Interviewer: Which surface of the target, a Mycoplasma proline dipeptidase, does this nanobody cover?

The target sequence: MYEIGRINYMFIHEIKKSKFIAHSFEVHSKIEVEEKLNEIRRQYSDASHICYAYLVNNGSEMAGMSDDGEPSGTAGKPIFNIIRLKKKENILVVVVRYFGGKRLGAGGLIRAYVNASKEVI

The starting nanobody: QVQLQESGGGLVQAGGSLRLSCTTSGFTSSLSLSSWFRQAPGEEREFVGAIMSGVGFTDYADSVKGRFTISRDNAKNTFYLQMNSLKTEDTAVYYCAKARRRFRLIPPGGYRYWGQGTQVTVSS

Predicted complex (target, then binder):
Amino acid sequence: MYEIGRINYMFIHEIKKSKFIAHSFEVHSKIEVEEKLNEIRRQYSDASHICYAYLVNNGSEMAGMSDDGEPSGTAGKPIFNIIRLKKKENILVVVVRYFGGKRLGAGGLIRAYVNASKEVI
Amino acid sequence: QVQLQESGGGLVQAGGSLRLSCTTSGFTSSLSLSSWFRQAPGEEREFVGAIMSGVGFTDYADSVKGRFTISRDNAKNTFYLQMNSLKTEDTAVYYCAKARRRFRLIPPGGYRYWGQGTQVTVSS
Repeated sequence: MYEIGRINYMFIHEIKKSKFIAHSFEVHSKIEVEEKLNEIRRQYSDASHICYAYLVNNGSEMAGMSDDGEPSGTAGKPIFNIIRLKKKENILVVVVRYFGGKRLGAGGLIRAYVNASKEVI
Repeated sequence: QVQLQESGGGLVQAGGSLRLSCTTSGFTSSLSLSSWFRQAPGEEREFVGAIMSGVGFTDYADSVKGRFTISRDNAKNTFYLQMNSLKTEDTAVYYCAKARRRFRLIPPGGYRYWGQGTQVTVSS
């Protein structure tokens, strides 16, 4: 059976009671990105945040990112920066967070999303 | 020391049902991935499905979607594979596994902890 988004790496980690679950997918269009995001939203329907970044090149470069309710710039941009740093394309990285009751602060959040993204790229 | 032990295998007629159990000991993570694999003679281990503790994640191979369900009982340190509408092609040794921190969900090489396996035989 061939699976959509042929690479599905996962990373799980707990920091200050928060759970971070990272996924990466090979994607070749915005439609595939949306399909994978919808699948993740169904699988993690009770998550506190579903943050992501993608970069697709199918003749034209398209990129997107989301903090999904995290403080602005603490999730989506850090994820995207790692995609750029590793010189990857045709990739969607999603990091799912379950809030554990302890705040991490903006710096702690950025580090958590960066570290999770590195594990799946 | 982490140990996994499968039970519940056996002989069943096609169309029937069987529930496998995987009891774990020595595993202390509050967030873990618990998975079932199967292996027919002469074939590679194949992913059957997975469930994550503490969150609503589940995933299943296309060949078993709608027929197999994974569940867990944290009080008993046990997770289960409920197999319904069994087919002769479901005949295999079934293994439970638990993931390390980083892994690929589907290939067996990403899993550190394995049970010894339990035989499921589906007769026509």

Designer: It covers several strands and the neighboring helices and loops. With each chain numbered sequentially, CDR3 pairs backbone to backbone with target Met10 and Ile12, CDR2 lies over target Ile21, Tyr44 and Tyr98, and CDR1 reaches target Glu14 and Lys19. All structures and binding effects here are computed, not measured.

Interviewer: What does the first round, G56T+G109D, do?

Designer: It is predicted to boost binding greatly, and becomes the current lead. Binder Gly56 only grazes the target, whereas threonine adds a hydroxyl and hydrogen-bonds to target Asp46. Binder Val55 also gains contact with target Lys19. Position 109 has no lasting contact either way, so Thr56 is the likelier contributor, though this round cannot separate them.

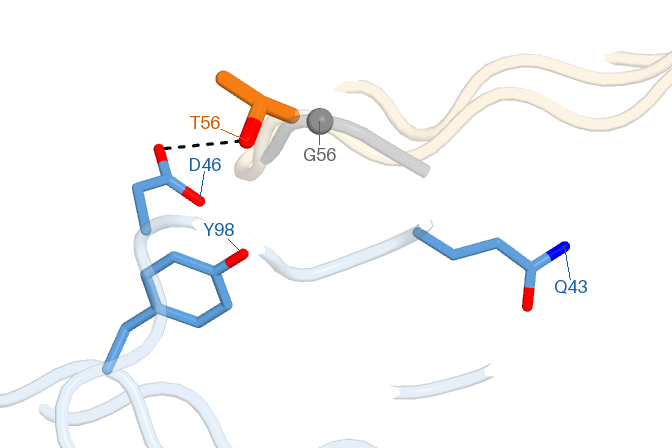
G56T is shown with the old residue gray, the new one orange, and target Gln43, Asp46 and Tyr98 blue. Here and below, any dashes link polar atoms that lie close in one sampled model; a bond that most other predictions lack is treated as absent in the text.

Interviewer: What about V55I+I106D?

Designer: Predicted binding diminishes sharply. Binder Val55 rests against target Lys19, Ile21 and Tyr98, while binder Ile106 has no regular partner. The variant cannot be placed reliably, so contacts cannot tell us which mutation is responsible.

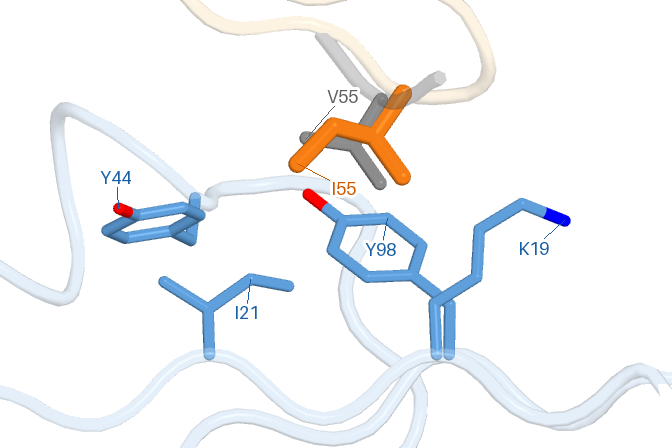
V55I is shown with target Lys19, Ile21, Tyr44 and Tyr98.

Interviewer: How does T56Q+R101E fare?

Designer: This pair is predicted to diminish binding greatly. Binder Gln56 loses the bond to target Asp46. Binder Glu101 keeps arginine's backbone bond to target Ile12, but gives up packing against Phe11 and a hydrogen bond to His13. Either mutation could account for the drop.

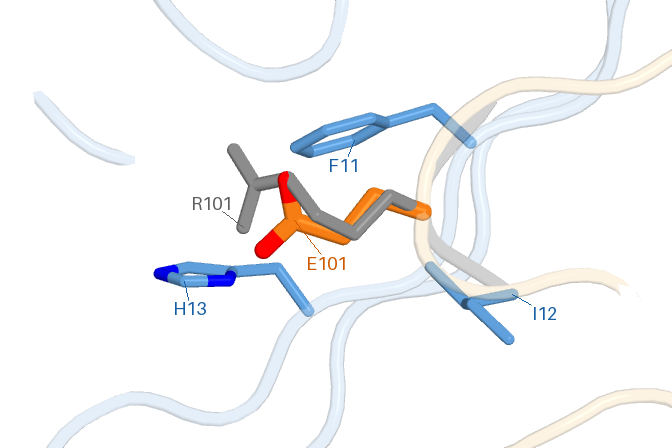
R101E appears beside target Phe11, Ile12 and His13.

Interviewer: And V55L alone?

Designer: It strongly diminishes modelled binding. Leucine still meets target Ile21 and Tyr98 but loses Lys19, and contacts elsewhere with target Phe11, His13 and Glu14 disappear. The longer side chain may nudge the whole nanobody out of position.

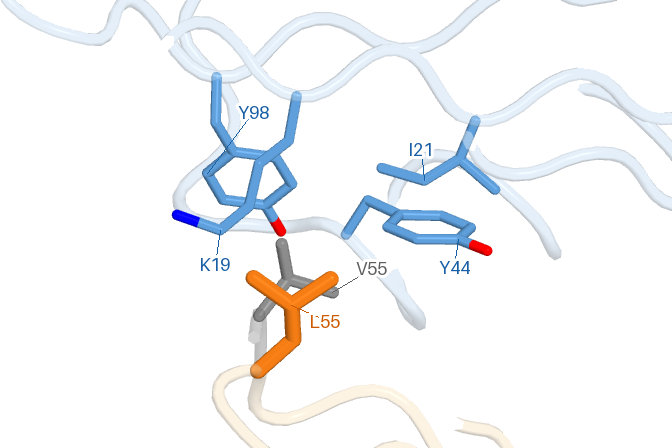
V55L is drawn with target Lys19, Ile21, Tyr44 and Tyr98.

Interviewer: What happens with L105F?

Designer: Binding is predicted to diminish. Binder Leu105 sits against target Met10, whereas phenylalanine only brushes Ile7, Asn8 and Met10. A flat ring apparently fits that methionine less well than a branched aliphatic chain.

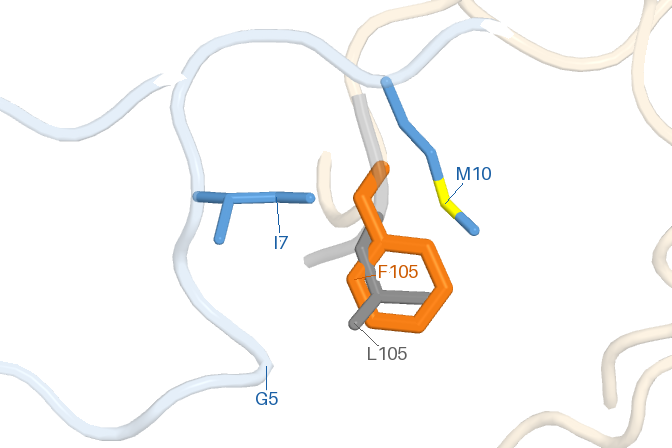
L105F is shown with target Gly5, Ile7 and Met10.

Interviewer: And R101I?

Designer: Expected binding diminishes steeply. No dependable bound structure emerges, so the new contacts are unknown, although isoleucine's side chain could not hydrogen-bond to target His13.

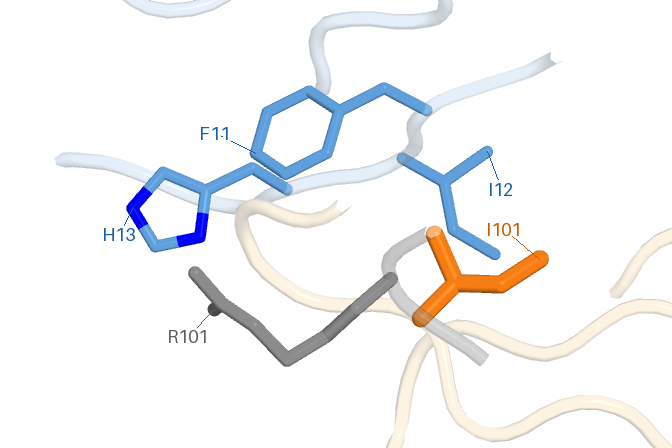
R101I, laid onto the earlier design's pose, appears with target Phe11, Ile12 and His13.

Interviewer: What comes of V55K+R100I?

Designer: Together they are predicted to diminish binding severely, and the complex is left uncertain. Lysine puts a long, charged chain where valine meets target Ile21 and Lys19, which may cause crowding or repulsion. Binder Arg100 only skims target Ile12, but its replacement could also matter.

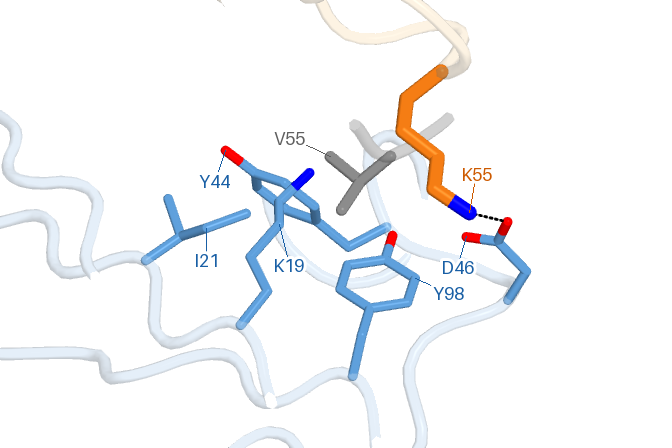
V55K is shown with target Lys19, Ile21, Tyr44, Asp46 and Tyr98.

Interviewer: What about V55Q?

Designer: Predicted binding again diminishes greatly, with no trustworthy placement. Isoleucine, leucine, lysine and glutamine are all larger than valine, suggesting limited room here, though only leucine and glutamine appear as single mutations.

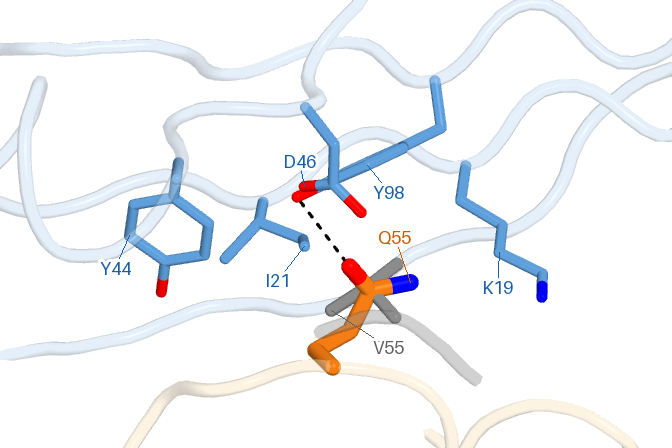
V55Q appears with target Lys19, Ile21, Tyr44, Asp46 and Tyr98.

Interviewer: How does P107S do?

Designer: It is predicted to boost binding, and joins G56T+G109D in the current lead. Neither proline nor serine holds a contact with the target, so direct contacts do not explain the gain. Removing proline's backbone constraint might let CDR3 settle more comfortably.

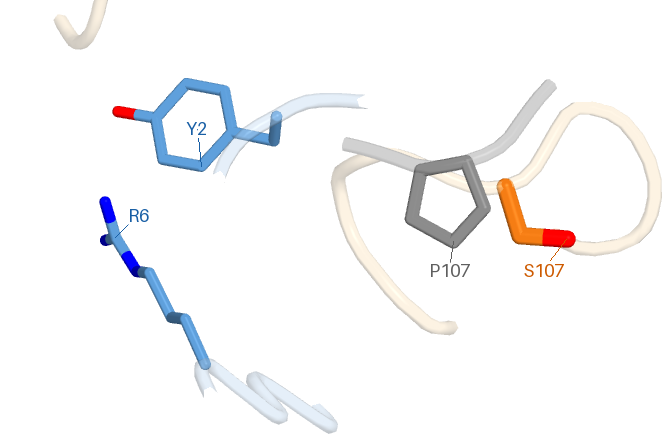
P107S is drawn with target Tyr2 and Arg6.

Interviewer: What does R102H+I106V do to that lead?

Designer: It sharply diminishes computed binding. Binder Arg102 hydrogen-bonds to the backbone of target Glu119; histidine bonds to that residue differently and adds packing against Phe11. Position 106 shifts from target Tyr2 to Ile4. These exchanges do not obviously explain so large a drop.

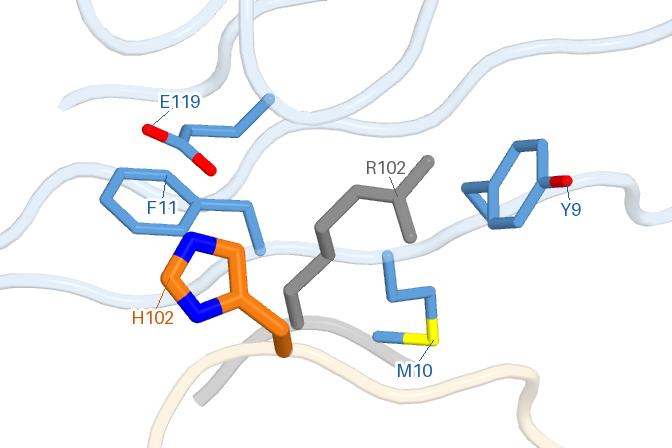
R102H is shown with target Tyr9, Met10, Phe11 and Glu119.

Interviewer: And T58Y?

Designer: Tyrosine here is predicted to diminish binding greatly. The backbone bond from position 58 to target Gln43 survives, and binder Arg104 even gains contact with target Asn8. The contacts leave this result unexplained.

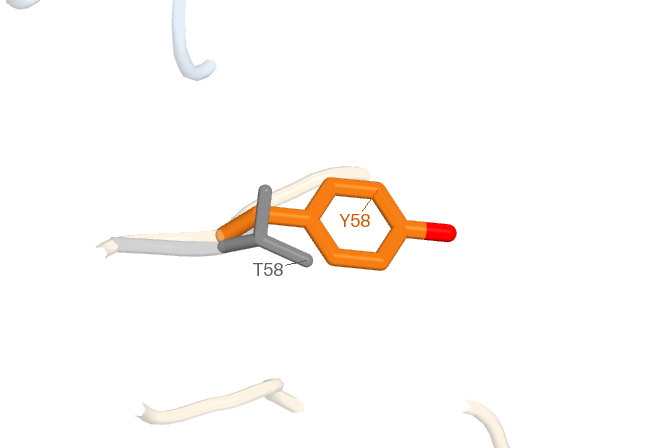
T58Y is shown with no target residue close enough to draw.

Interviewer: What about R101F?

Designer: Modelled binding diminishes heavily. Phenylalanine keeps the backbone pairing with target Ile12 but loses arginine's hydrogen bond and packing with His13. CDR2 also loses a contact with target His23 and a bond to Gln43. Bulk alone seems a poor substitute for arginine's long reach and polar tip.

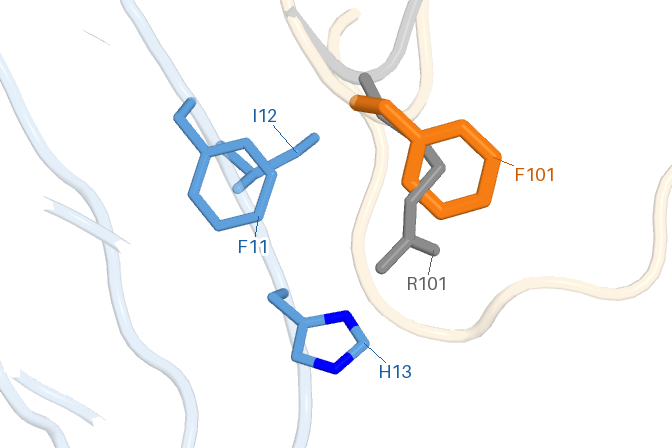
R101F appears beside target Phe11, Ile12 and His13.

Interviewer: How does D59Y+R102V compare?

Designer: The pair is predicted to diminish binding. Binder Asp59 forms a salt bridge with target Arg6, despite lying near the like-charged Glu39. Tyrosine trades both for packing on target Tyr2 and a bond to its backbone. Binder Val102 touches target Phe11 and Glu119 but lacks arginine's hydrogen bond. The lost polar interactions may outweigh the new contacts.

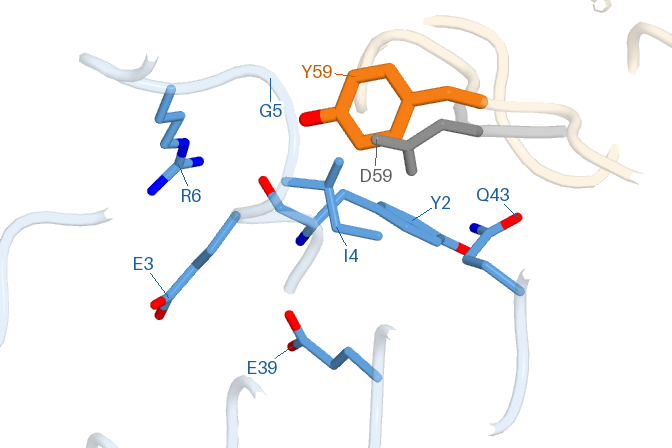
D59Y is shown with target residues including Tyr2, Arg6, Glu39 and Gln43.

Interviewer: And M52N+T56G?

Designer: Binding is expected to diminish greatly, and the variant has no reliable docked arrangement. The mutations remove the methionine lying against target Ile21 and the threonine bonded to target Asp46, so their shares cannot be separated.

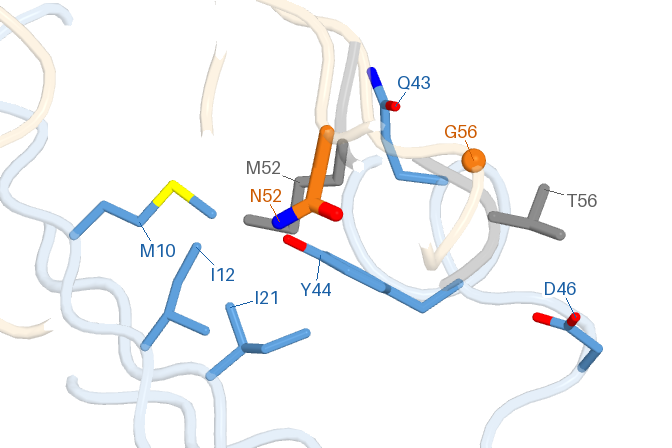
M52N+T56G is drawn with target Met10, Ile12, Ile21, Gln43, Tyr44 and Asp46.

Interviewer: What follows from R101V+I106V?

Designer: They strongly diminish predicted binding. Binder Val101 retains the backbone bond to target Ile12 and meets Phe11, but loses His13. Position 106 moves from target Tyr2 to Arg6. Losing His13 fits the other results at 101, although I106V also appears in the earlier unfavorable pair with R102H.

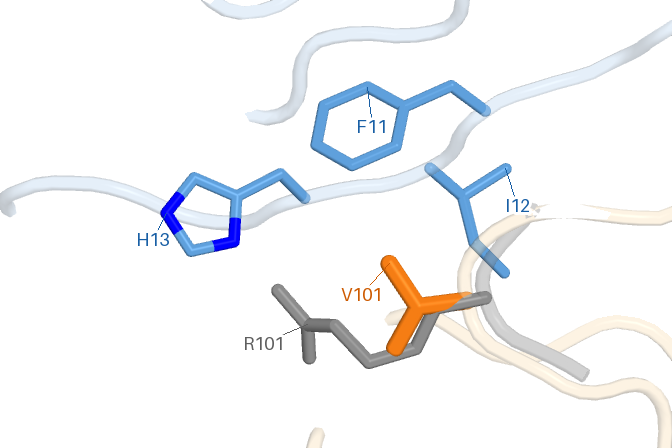
R101V is shown with target Phe11, Ile12 and His13.

Interviewer: What does S30D do?

Designer: It is predicted to diminish binding sharply. Binder Ser30 hydrogen-bonds to target Glu14, and aspartate puts a negative charge beside that carboxylate instead, probably turning attraction into repulsion.

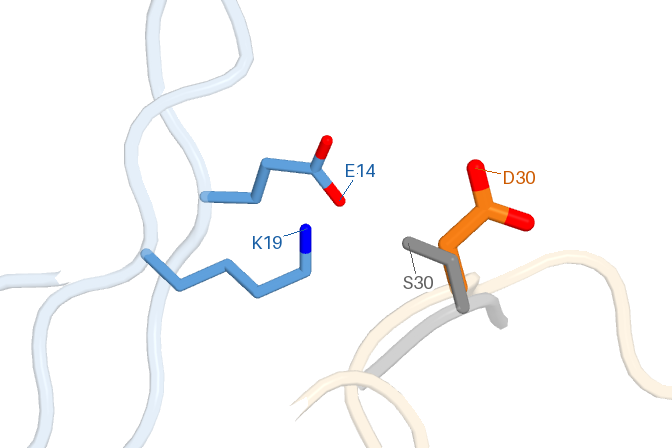
S30D appears with target Glu14 and Lys19.

Interviewer: And L105K?

Designer: Computed binding diminishes greatly. Lysine gives up leucine's packing against target Met10 and makes only glancing contact with Asn8 and Tyr9. As with phenylalanine, the likely cost is a lost hydrophobic fit.

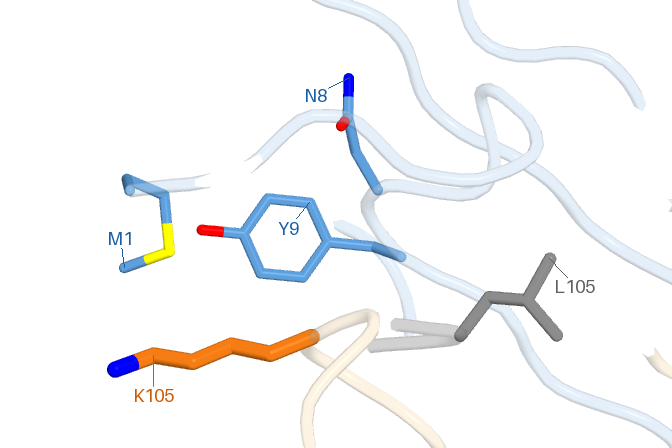
L105K, with the old binder laid onto the new pose, is shown beside target Met1, Asn8 and Tyr9.

Interviewer: What about T56G by itself?

Designer: Restoring glycine is predicted to diminish binding greatly. The bond to target Asp46 disappears, as does the contact between binder Val55 and target Lys19. Because binder Asp109 stays, this isolates the value of Thr56, which may also steady its neighbor.

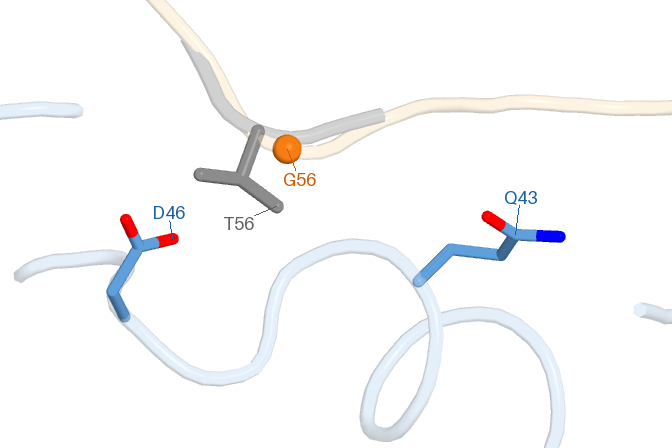
T56G is drawn with target Gln43 and Asp46.

Interviewer: Which design ranks highest overall?

Designer: The one carrying G56T+P107S+G109D, which together are predicted to boost binding greatly over the start.

Its sequence: QVQLQESGGGLVQAGGSLRLSCTTSGFTSSLSLSSWFRQAPGEEREFVGAIMSGVTFTDYADSVKGRFTISRDNAKNTFYLQMNSLKTEDTAVYYCAKARRRFRLISPDGYRYWGQGTQVTVSS

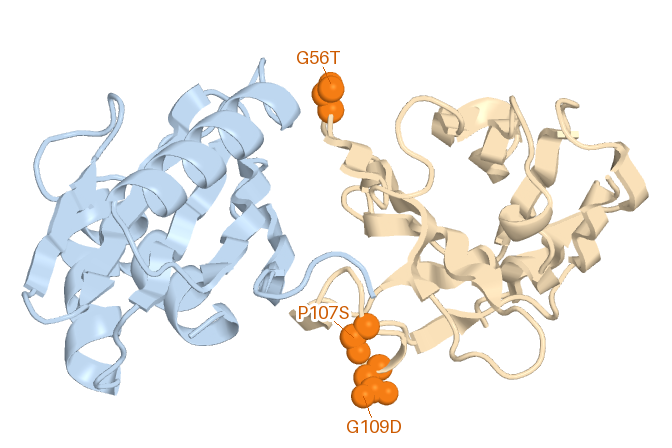
The final complex shows the target pale blue, the binder pale orange, and the side chains changed from the start as orange spheres.

Interviewer: So what does this target want from a binder?

Designer: The predictions favor a CDR3 whose Arg101 and Phe103 pair with the backbone of target Ile12 and Met10. The side chains matter too, with arginine at 101 reaching target His13 and leucine at 105 fitting against target Met10. Serine is preferred to proline at 107.

In CDR2, they favor a compact valine at 55 against target Lys19, Ile21 and Tyr98, and threonine at 56 bonding to target Asp46. In CDR1, Ser30 suits target Glu14. Binder Thr58 is worth keeping for reasons that are unclear, while support for binder Met52, Asp59, Arg102 and Ile106 comes only from paired mutations.

They disfavor larger residues at 55, glycine at 56, an acid at 30, a ring or positive charge at 105, and hydrophobic replacements at 101.